The target is 7,8-dihydroneopterin aldolase from a Gemmatimonadota bacterium.

Target sequence: MQCEGPDVDRIILPEMPLRARVGVSAEERASEQEIFVDVELGLDLRPAGTSDDFGLTVDYEAVCEAVAAVARSRPFALIEAIAEECARVVLTAFAVEEVRVRVRKPGALRSRGVPYAAVEVLRRRG

Starting nanobody, numbered sequentially along the chain: QVQLQESGGGLVQAGGSLRLSCAASEHNDSIALLGWFRQAPGKEREFVAAILLVVDFTYYADSVKGRFTISRDNAKRTQYLQMSSLKPEDTAVYYCAAAENANHIKSSRVYKYWGQGTQVTVSS

Folding the sequences together gives this model.
Amino acid sequence: MQCEGPDVDRIILPEMPLRARVGVSAEERASEQEIFVDVELGLDLRPAGTSDDFGLTVDYEAVCEAVAAVARSRPFALIEAIAEECARVVLTAFAVEEVRVRVRKPGALRSRGVPYAAVEVLRRRG
Amino acid sequence: QVQLQESGGGLVQAGGSLRLSCAASEHNDSIALLGWFRQAPGKEREFVAAILLVVDFTYYADSVKGRFTISRDNAKRTQYLQMSSLKPEDTAVYYCAAAENANHIKSSRVYKYWGQGTQVTVSS
């Protein structure tokens, strides 16, 4: 018998287009490339939803700006590192129970006929 | 408990500049967000600026964007608000604040720690 984790309500911030210097080669890291970042914030949304009180939820724009700041912060070799740092920053700065981050790099596997590479991480407040 | 103390307020001519400082009594690893608010007579306290510590990202109210700059010095446990191109409308008591999360950066409710305030008066 498998135990499933508890379902957690989510705020979904899909497909943020960001500029990042990313790639395993120095040439790739020399200039910005477009990536797409999805963020899902896990927290109980009932307090905000039942009261219509903006102060009981999370400012979506603030999260997007923090994630964009990660993408511009330094060059990265791996999109895994971008995803991990975004997750760390969100959990450090925002009172949420968990964060799911997906990073998509278009064109990364074009020579193989694969339209993009993507990674997805799930991190929980410990 | 973290205690915050502002300094640097005063009287300044329109178009002038002023730098506010805010010192924290002790280091607190739980602080995620530093901010400044202001309150003019007869008005509600309003957001001015904030800095998200984990990425050093800054937020500004539209009314001060391009004129004010928030910054910090971790070694001195001090945050700053550099104000330039000051207008009479900027006259207010300015409060520094700190929050343990950034869930609602522009809402005073997210900020747990507050200074006593410093008066800024901009004369025409």

All structures and binding outcomes here are computed, with no affinity measurements behind them.

## Variant 1: L52->W

L52, in the nanobody's CDR2, rests against target A93. Versus the starting design, our first reference, L52->W is predicted to bind far worse. The tryptophan trades A93 for target A62, A66 and F94, while nanobody A102 gains contact with A93. The ring may be too bulky to fit without disturbing its neighbours.

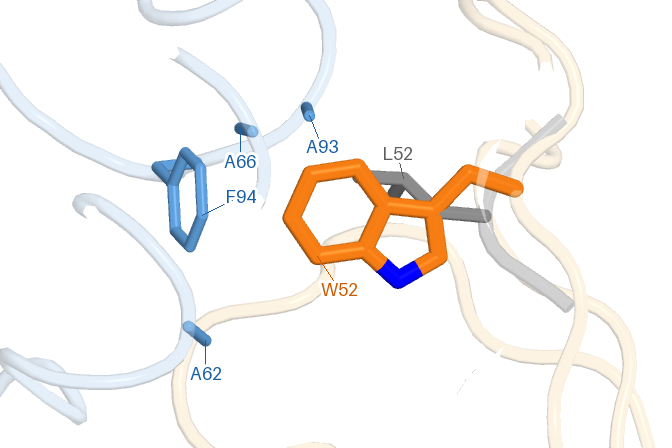
L52->W with target A62, A66, A93 and F94; close-ups show old side chains in gray, new ones in orange and target residues in blue. Dashes in these pictures mark polar contacts in a single prediction; the discussion ignores those that don't recur across predictions.

## Variant 2: I105->P

I105, in CDR3, packs against helical A62 of the target. For I105->P, predicted binding is up, and this variant becomes the reference. Proline keeps the A62 contact, and nanobody H104 now reaches target D59. The ring's restricted backbone may hold CDR3 in a favorable shape.

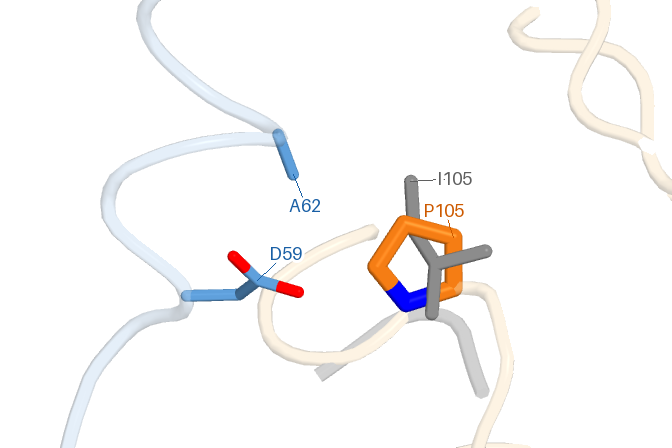
I105->P with target D59 and A62.

## Variant 3: H104->N

H104, in CDR3, hydrogen-bonds to the backbone of target F54 and T57 and lies against F54, G55, T57, V58 and D59. The H104->N variant is predicted to bind about equally, so the reference stands. Asparagine retains only the bond to F54, suggesting that histidine's broader contact adds little net benefit.

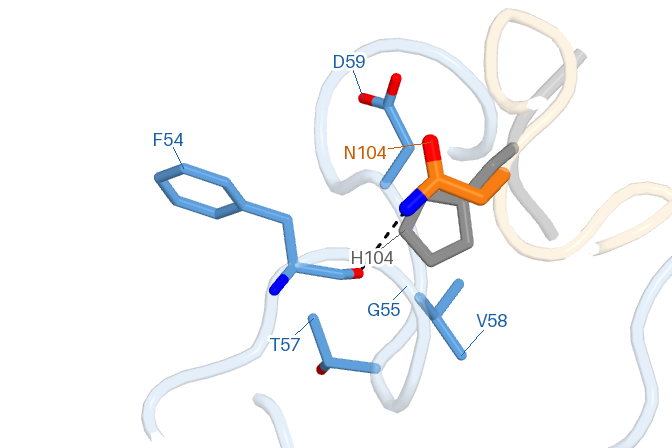
H104->N with target F54, G55, T57, V58 and D59.

## Variant 4: F57->P, Y59->R and S107->G

In CDR2, F57 covers target E65 and A69, and Y59 meets A62 and E65; in CDR3, S107 grazes target F54. The triple variant shows poorer computed binding and is set aside. Arginine forms salt bridges with target D59, E61 and E65, proline adds A66, and glycine makes no stable contact. Nanobody V55 also reaches target V70. Exposed salt bridges may not repay the loss of aromatic packing or altered backbone preferences, but the mutations cannot be judged separately.

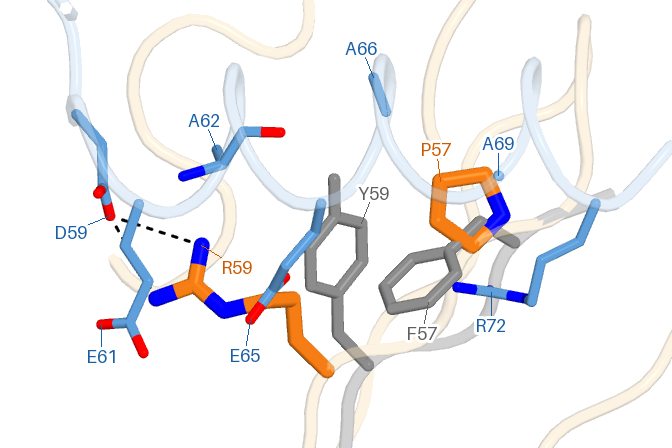
Y59->R and F57->P with target D59, E61, A62, E65, A66, A69 and R72.

## Variant 5: L52->A

Nanobody L52 still contacts target A93. Versus the reference, L52->A is predicted to bind worse, and leucine stays. Alanine has no lasting target contact; nanobody F57 gains target A66, while V55 loses target A69. Together with the tryptophan result, this suggests a space that needs a medium-sized hydrophobic side chain.

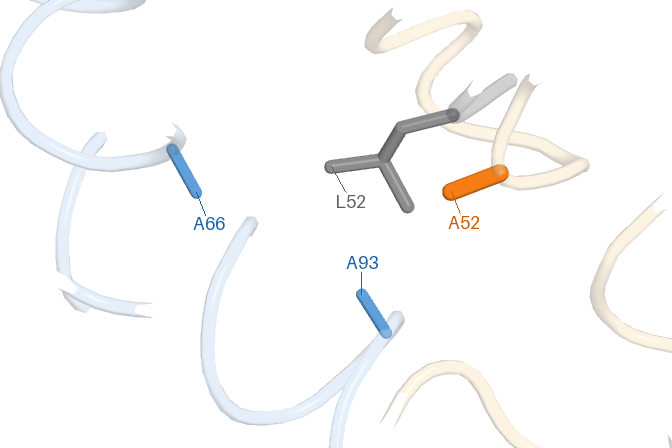
L52->A with target A66 and A93.

## Variant 6: N103->F

N103, in CDR3, packs against target V58 and A95, hydrogen-bonds to the A95 backbone, and pairs its own backbone with that of D59. For N103->F, predicted binding is sharply down, and the mutation is dropped. Phenylalanine preserves the D59 pairing and touches target L43, T57, V58 and F94, but loses A95. Added hydrophobic contact apparently cannot replace a small amide that satisfies a backbone polar group.

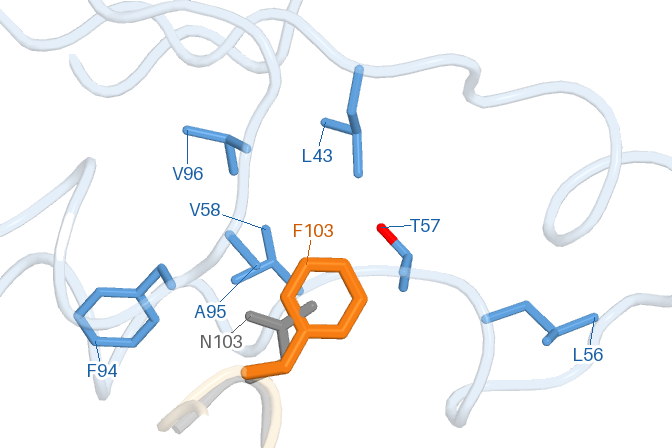
N103->F with target L43, L56, T57, V58, F94, A95 and V96.

## Variant 7: L52->I, V54->L and R109->M

In CDR2, L52 touches target A93 and V54 touches V89 and T92; in CDR3, R109 forms a salt bridge with target D53. This variant is predicted to bind the target worse and is not kept. Leucine preserves the contacts of V54, but isoleucine only brushes target A93 and F94, and methionine loses the salt bridge. Nanobody A32, V55 and N101 gain contacts, while H104 loses target D59. The missing charge pair and looser fit at position 52 are both plausible causes.

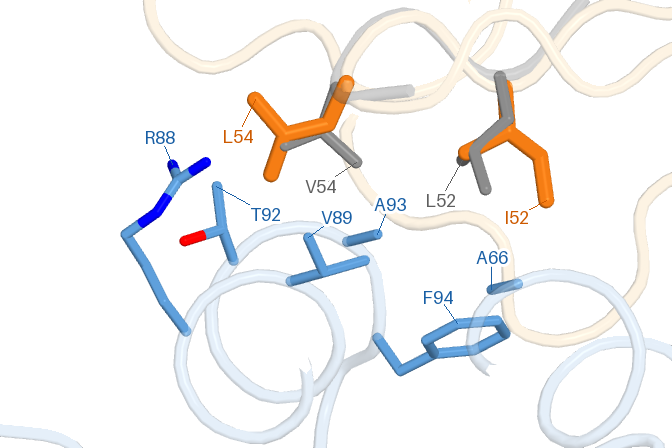
V54->L and L52->I with target A66, R88, V89, T92, A93 and F94.

## Variant 8: D29->P

D29, in CDR1, has no persistent contact with the target. The D29->P variant shows essentially unchanged computed binding, and aspartate remains. Proline makes no stable contact either, consistent with a position outside the interface.

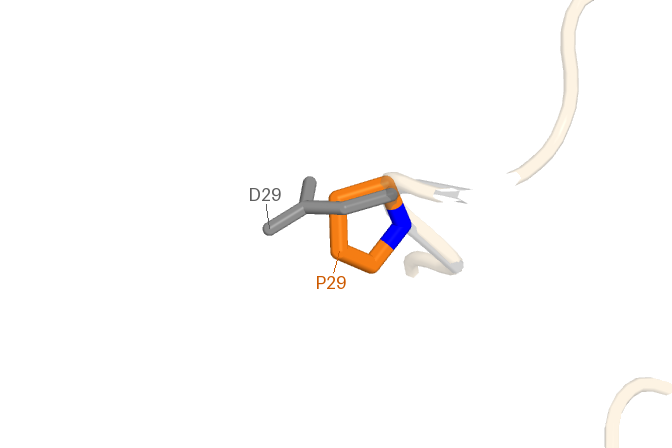
D29->P, with no target residue near enough to draw.

## Variant 9: V55->I

V55, in CDR2, sits against helical A69 and V89 of the target. Versus the reference, V55->I is predicted to bind better and takes its place. Isoleucine keeps V89 but not A69, so the contacts alone do not explain the gain. Its extra carbon may fill this nonpolar patch more snugly.

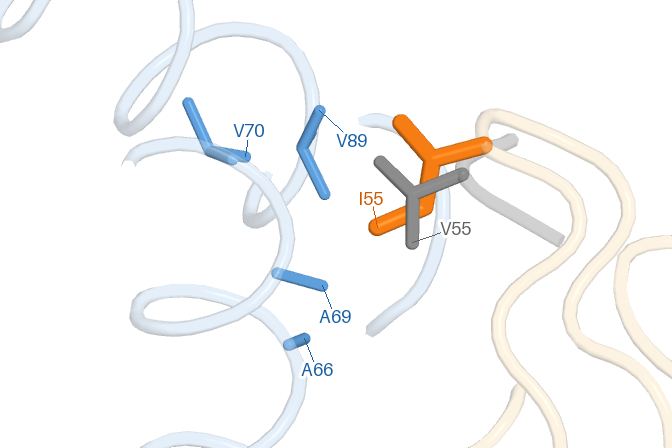
V55->I with target A66, A69, V70 and V89.

## Variant 10: A32->V

A32, in CDR1, lightly touches target T92 and A93. For A32->V, predicted binding is about flat, leaving the reference unchanged. Valine touches the same pair just as lightly, so the added bulk seems tolerated but unused.

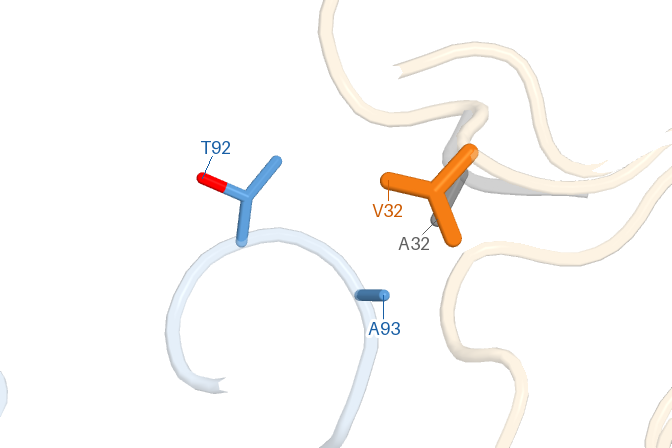
A32->V with target T92 and A93.

## Variant 11: P105->I

Nanobody P105 packs against target A62, and this mutation restores the starting residue. The P105->I variant is predicted to bind worse, so proline stays. Isoleucine also meets A62, but nanobody A102 loses its packing against target A93. This supports the inference that proline helps by shaping the loop.

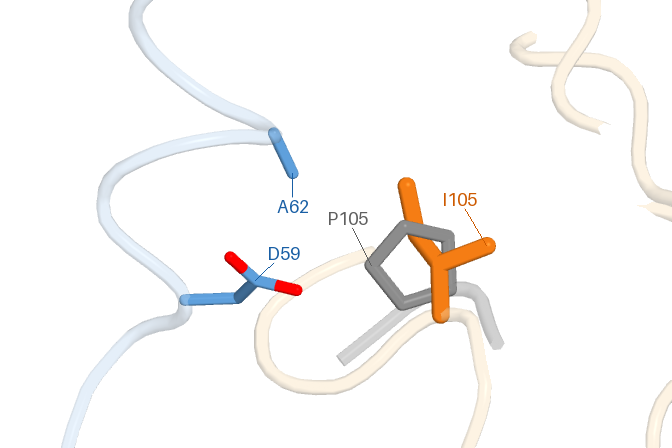
P105->I with target D59 and A62.

## Variant 12: N101->D

N101, in CDR3, lies against A95 in a target loop. The N101->D variant shows poorer computed binding and is discarded. Aspartate makes the same contact, which leaves charge as a likely explanation: a carboxylate is costly to shield from water, and the target is already acidic around the site.

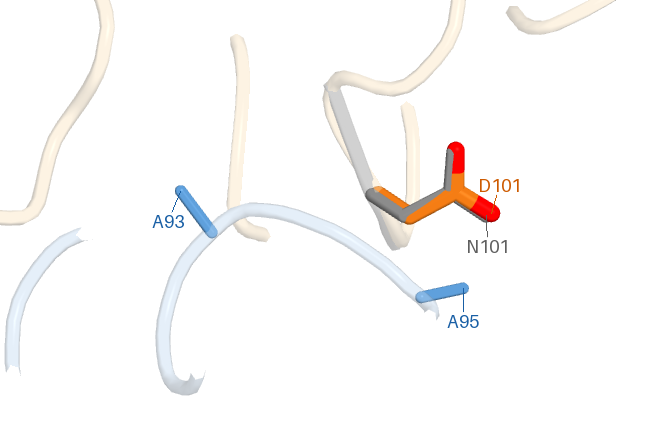
N101->D with target A93 and A95.

## Variant 13: A102->H

A102, in CDR3, forms a backbone-to-backbone hydrogen bond with target A93 and nestles against A93 and F94. Versus the reference, A102->H is predicted to bind far worse, and alanine is retained. The complex cannot be modelled reliably, so the new contacts are unknown. Such a close backbone approach probably leaves no room for an imidazole ring.

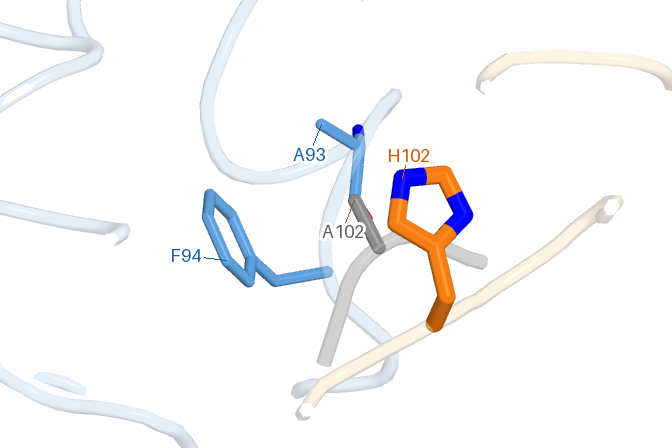
A102->H with target A93 and F94.

## Variant 14: A32->V, F57->A and H104->T

Nanobody A32 skims target T92 and A93, and F57 covers target E65 and A69. Nanobody H104 contacts target F54, G55, V58 and D59, with hydrogen bonds to the F54 and T57 backbone. For this combination, predicted binding is up, and it becomes the reference.

Valine now packs against target A93, alanine against E65 and A66, and threonine against F54 alone. Nanobody I55 gains target A69 and V70. Removing two rings may let the loops settle closer. A32->V alone made little difference, and no single mutation can be credited.

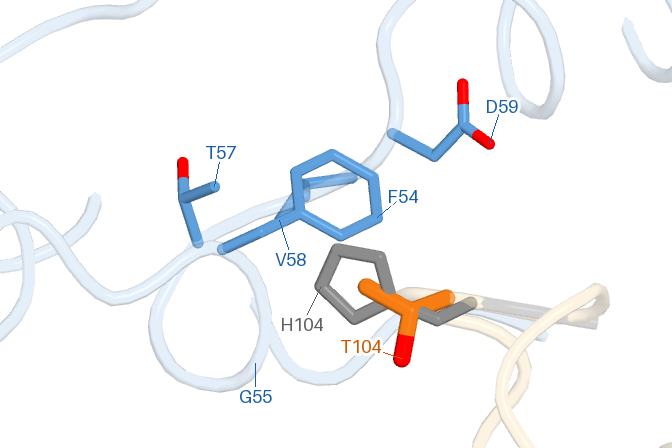
H104->T with target F54, G55, T57, V58 and D59.

## Variant 15: A102->P, N103->L and R109->L

In CDR3, A102 hydrogen-bonds to the backbone of target A93, N103 to that of D59 and A95, and R109 pairs with target D53. This variant is predicted to bind far worse and is rejected. Proline, which lacks a backbone NH, loses the A93 bond. L103 keeps the D59 pairing and packs against target T57, V58 and A95, but loses the A95 bond, while L109 makes no stable contact. Nanobody V32 and N101 also lose packing, though T104 gains target D59. The lost polar interactions probably matter, but their individual costs are unresolved.

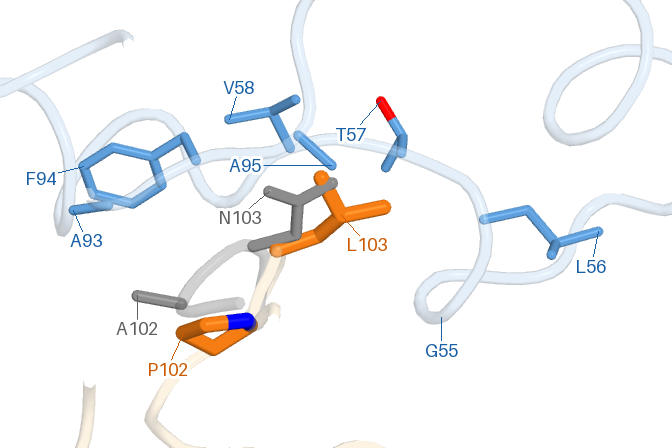
N103->L and A102->P with target G55, L56, T57, V58, A93, F94 and A95.

## What the predictions favor

Variant 14 is the best design, with a confidently modelled interface and far better predicted binding than the start. It carries A32->V, V55->I, F57->A, H104->T and I105->P.

Final sequence: QVQLQESGGGLVQAGGSLRLSCAASEHNDSIVLLGWFRQAPGKEREFVAAILLVIDATYYADSVKGRFTISRDNAKRTQYLQMSSLKPEDTAVYYCAAAENANTPKSSRVYKYWGQGTQVTVSS

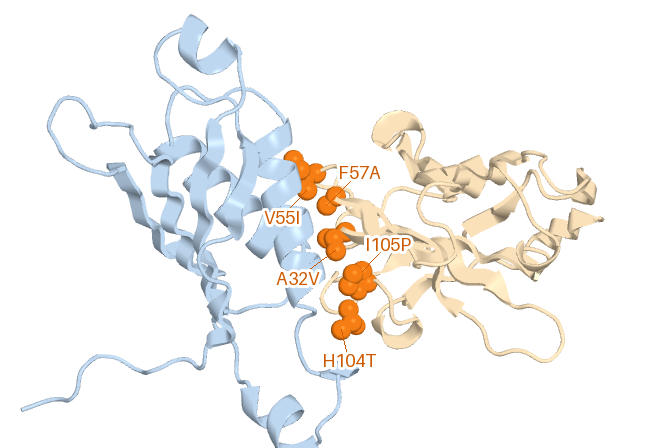
The final complex, with the target in pale blue, the nanobody in pale orange and side chains that differ from the start as orange spheres.

Against the target's helices, the predictions favor medium-sized aliphatic side chains in CDR2: L52 on target A93, V54 on V89 and T92, and I55 on A69, V70 and V89. Nanobody Y59 packs against target A62 and E65 and hydrogen-bonds to the A62 backbone, while the backbone of nanobody D56 bonds to target R72.

In CDR3, they favor a neutral N101, a small A102 close to target A93, an N103 amide bonding to the target A95 backbone, and a rigid P105 beside target D59 and A62. R109 is worth keeping opposite target D53, although it is never mutated alone. Nanobody positions 57 and 104 can do without their rings.

The changes to avoid are bulky rings at nanobody positions 52, 102 and 103, shrinking L52 to alanine, and a negative charge at 101. On this surface, close fit and satisfied backbone hydrogen bonds appear to matter more than touching additional residues.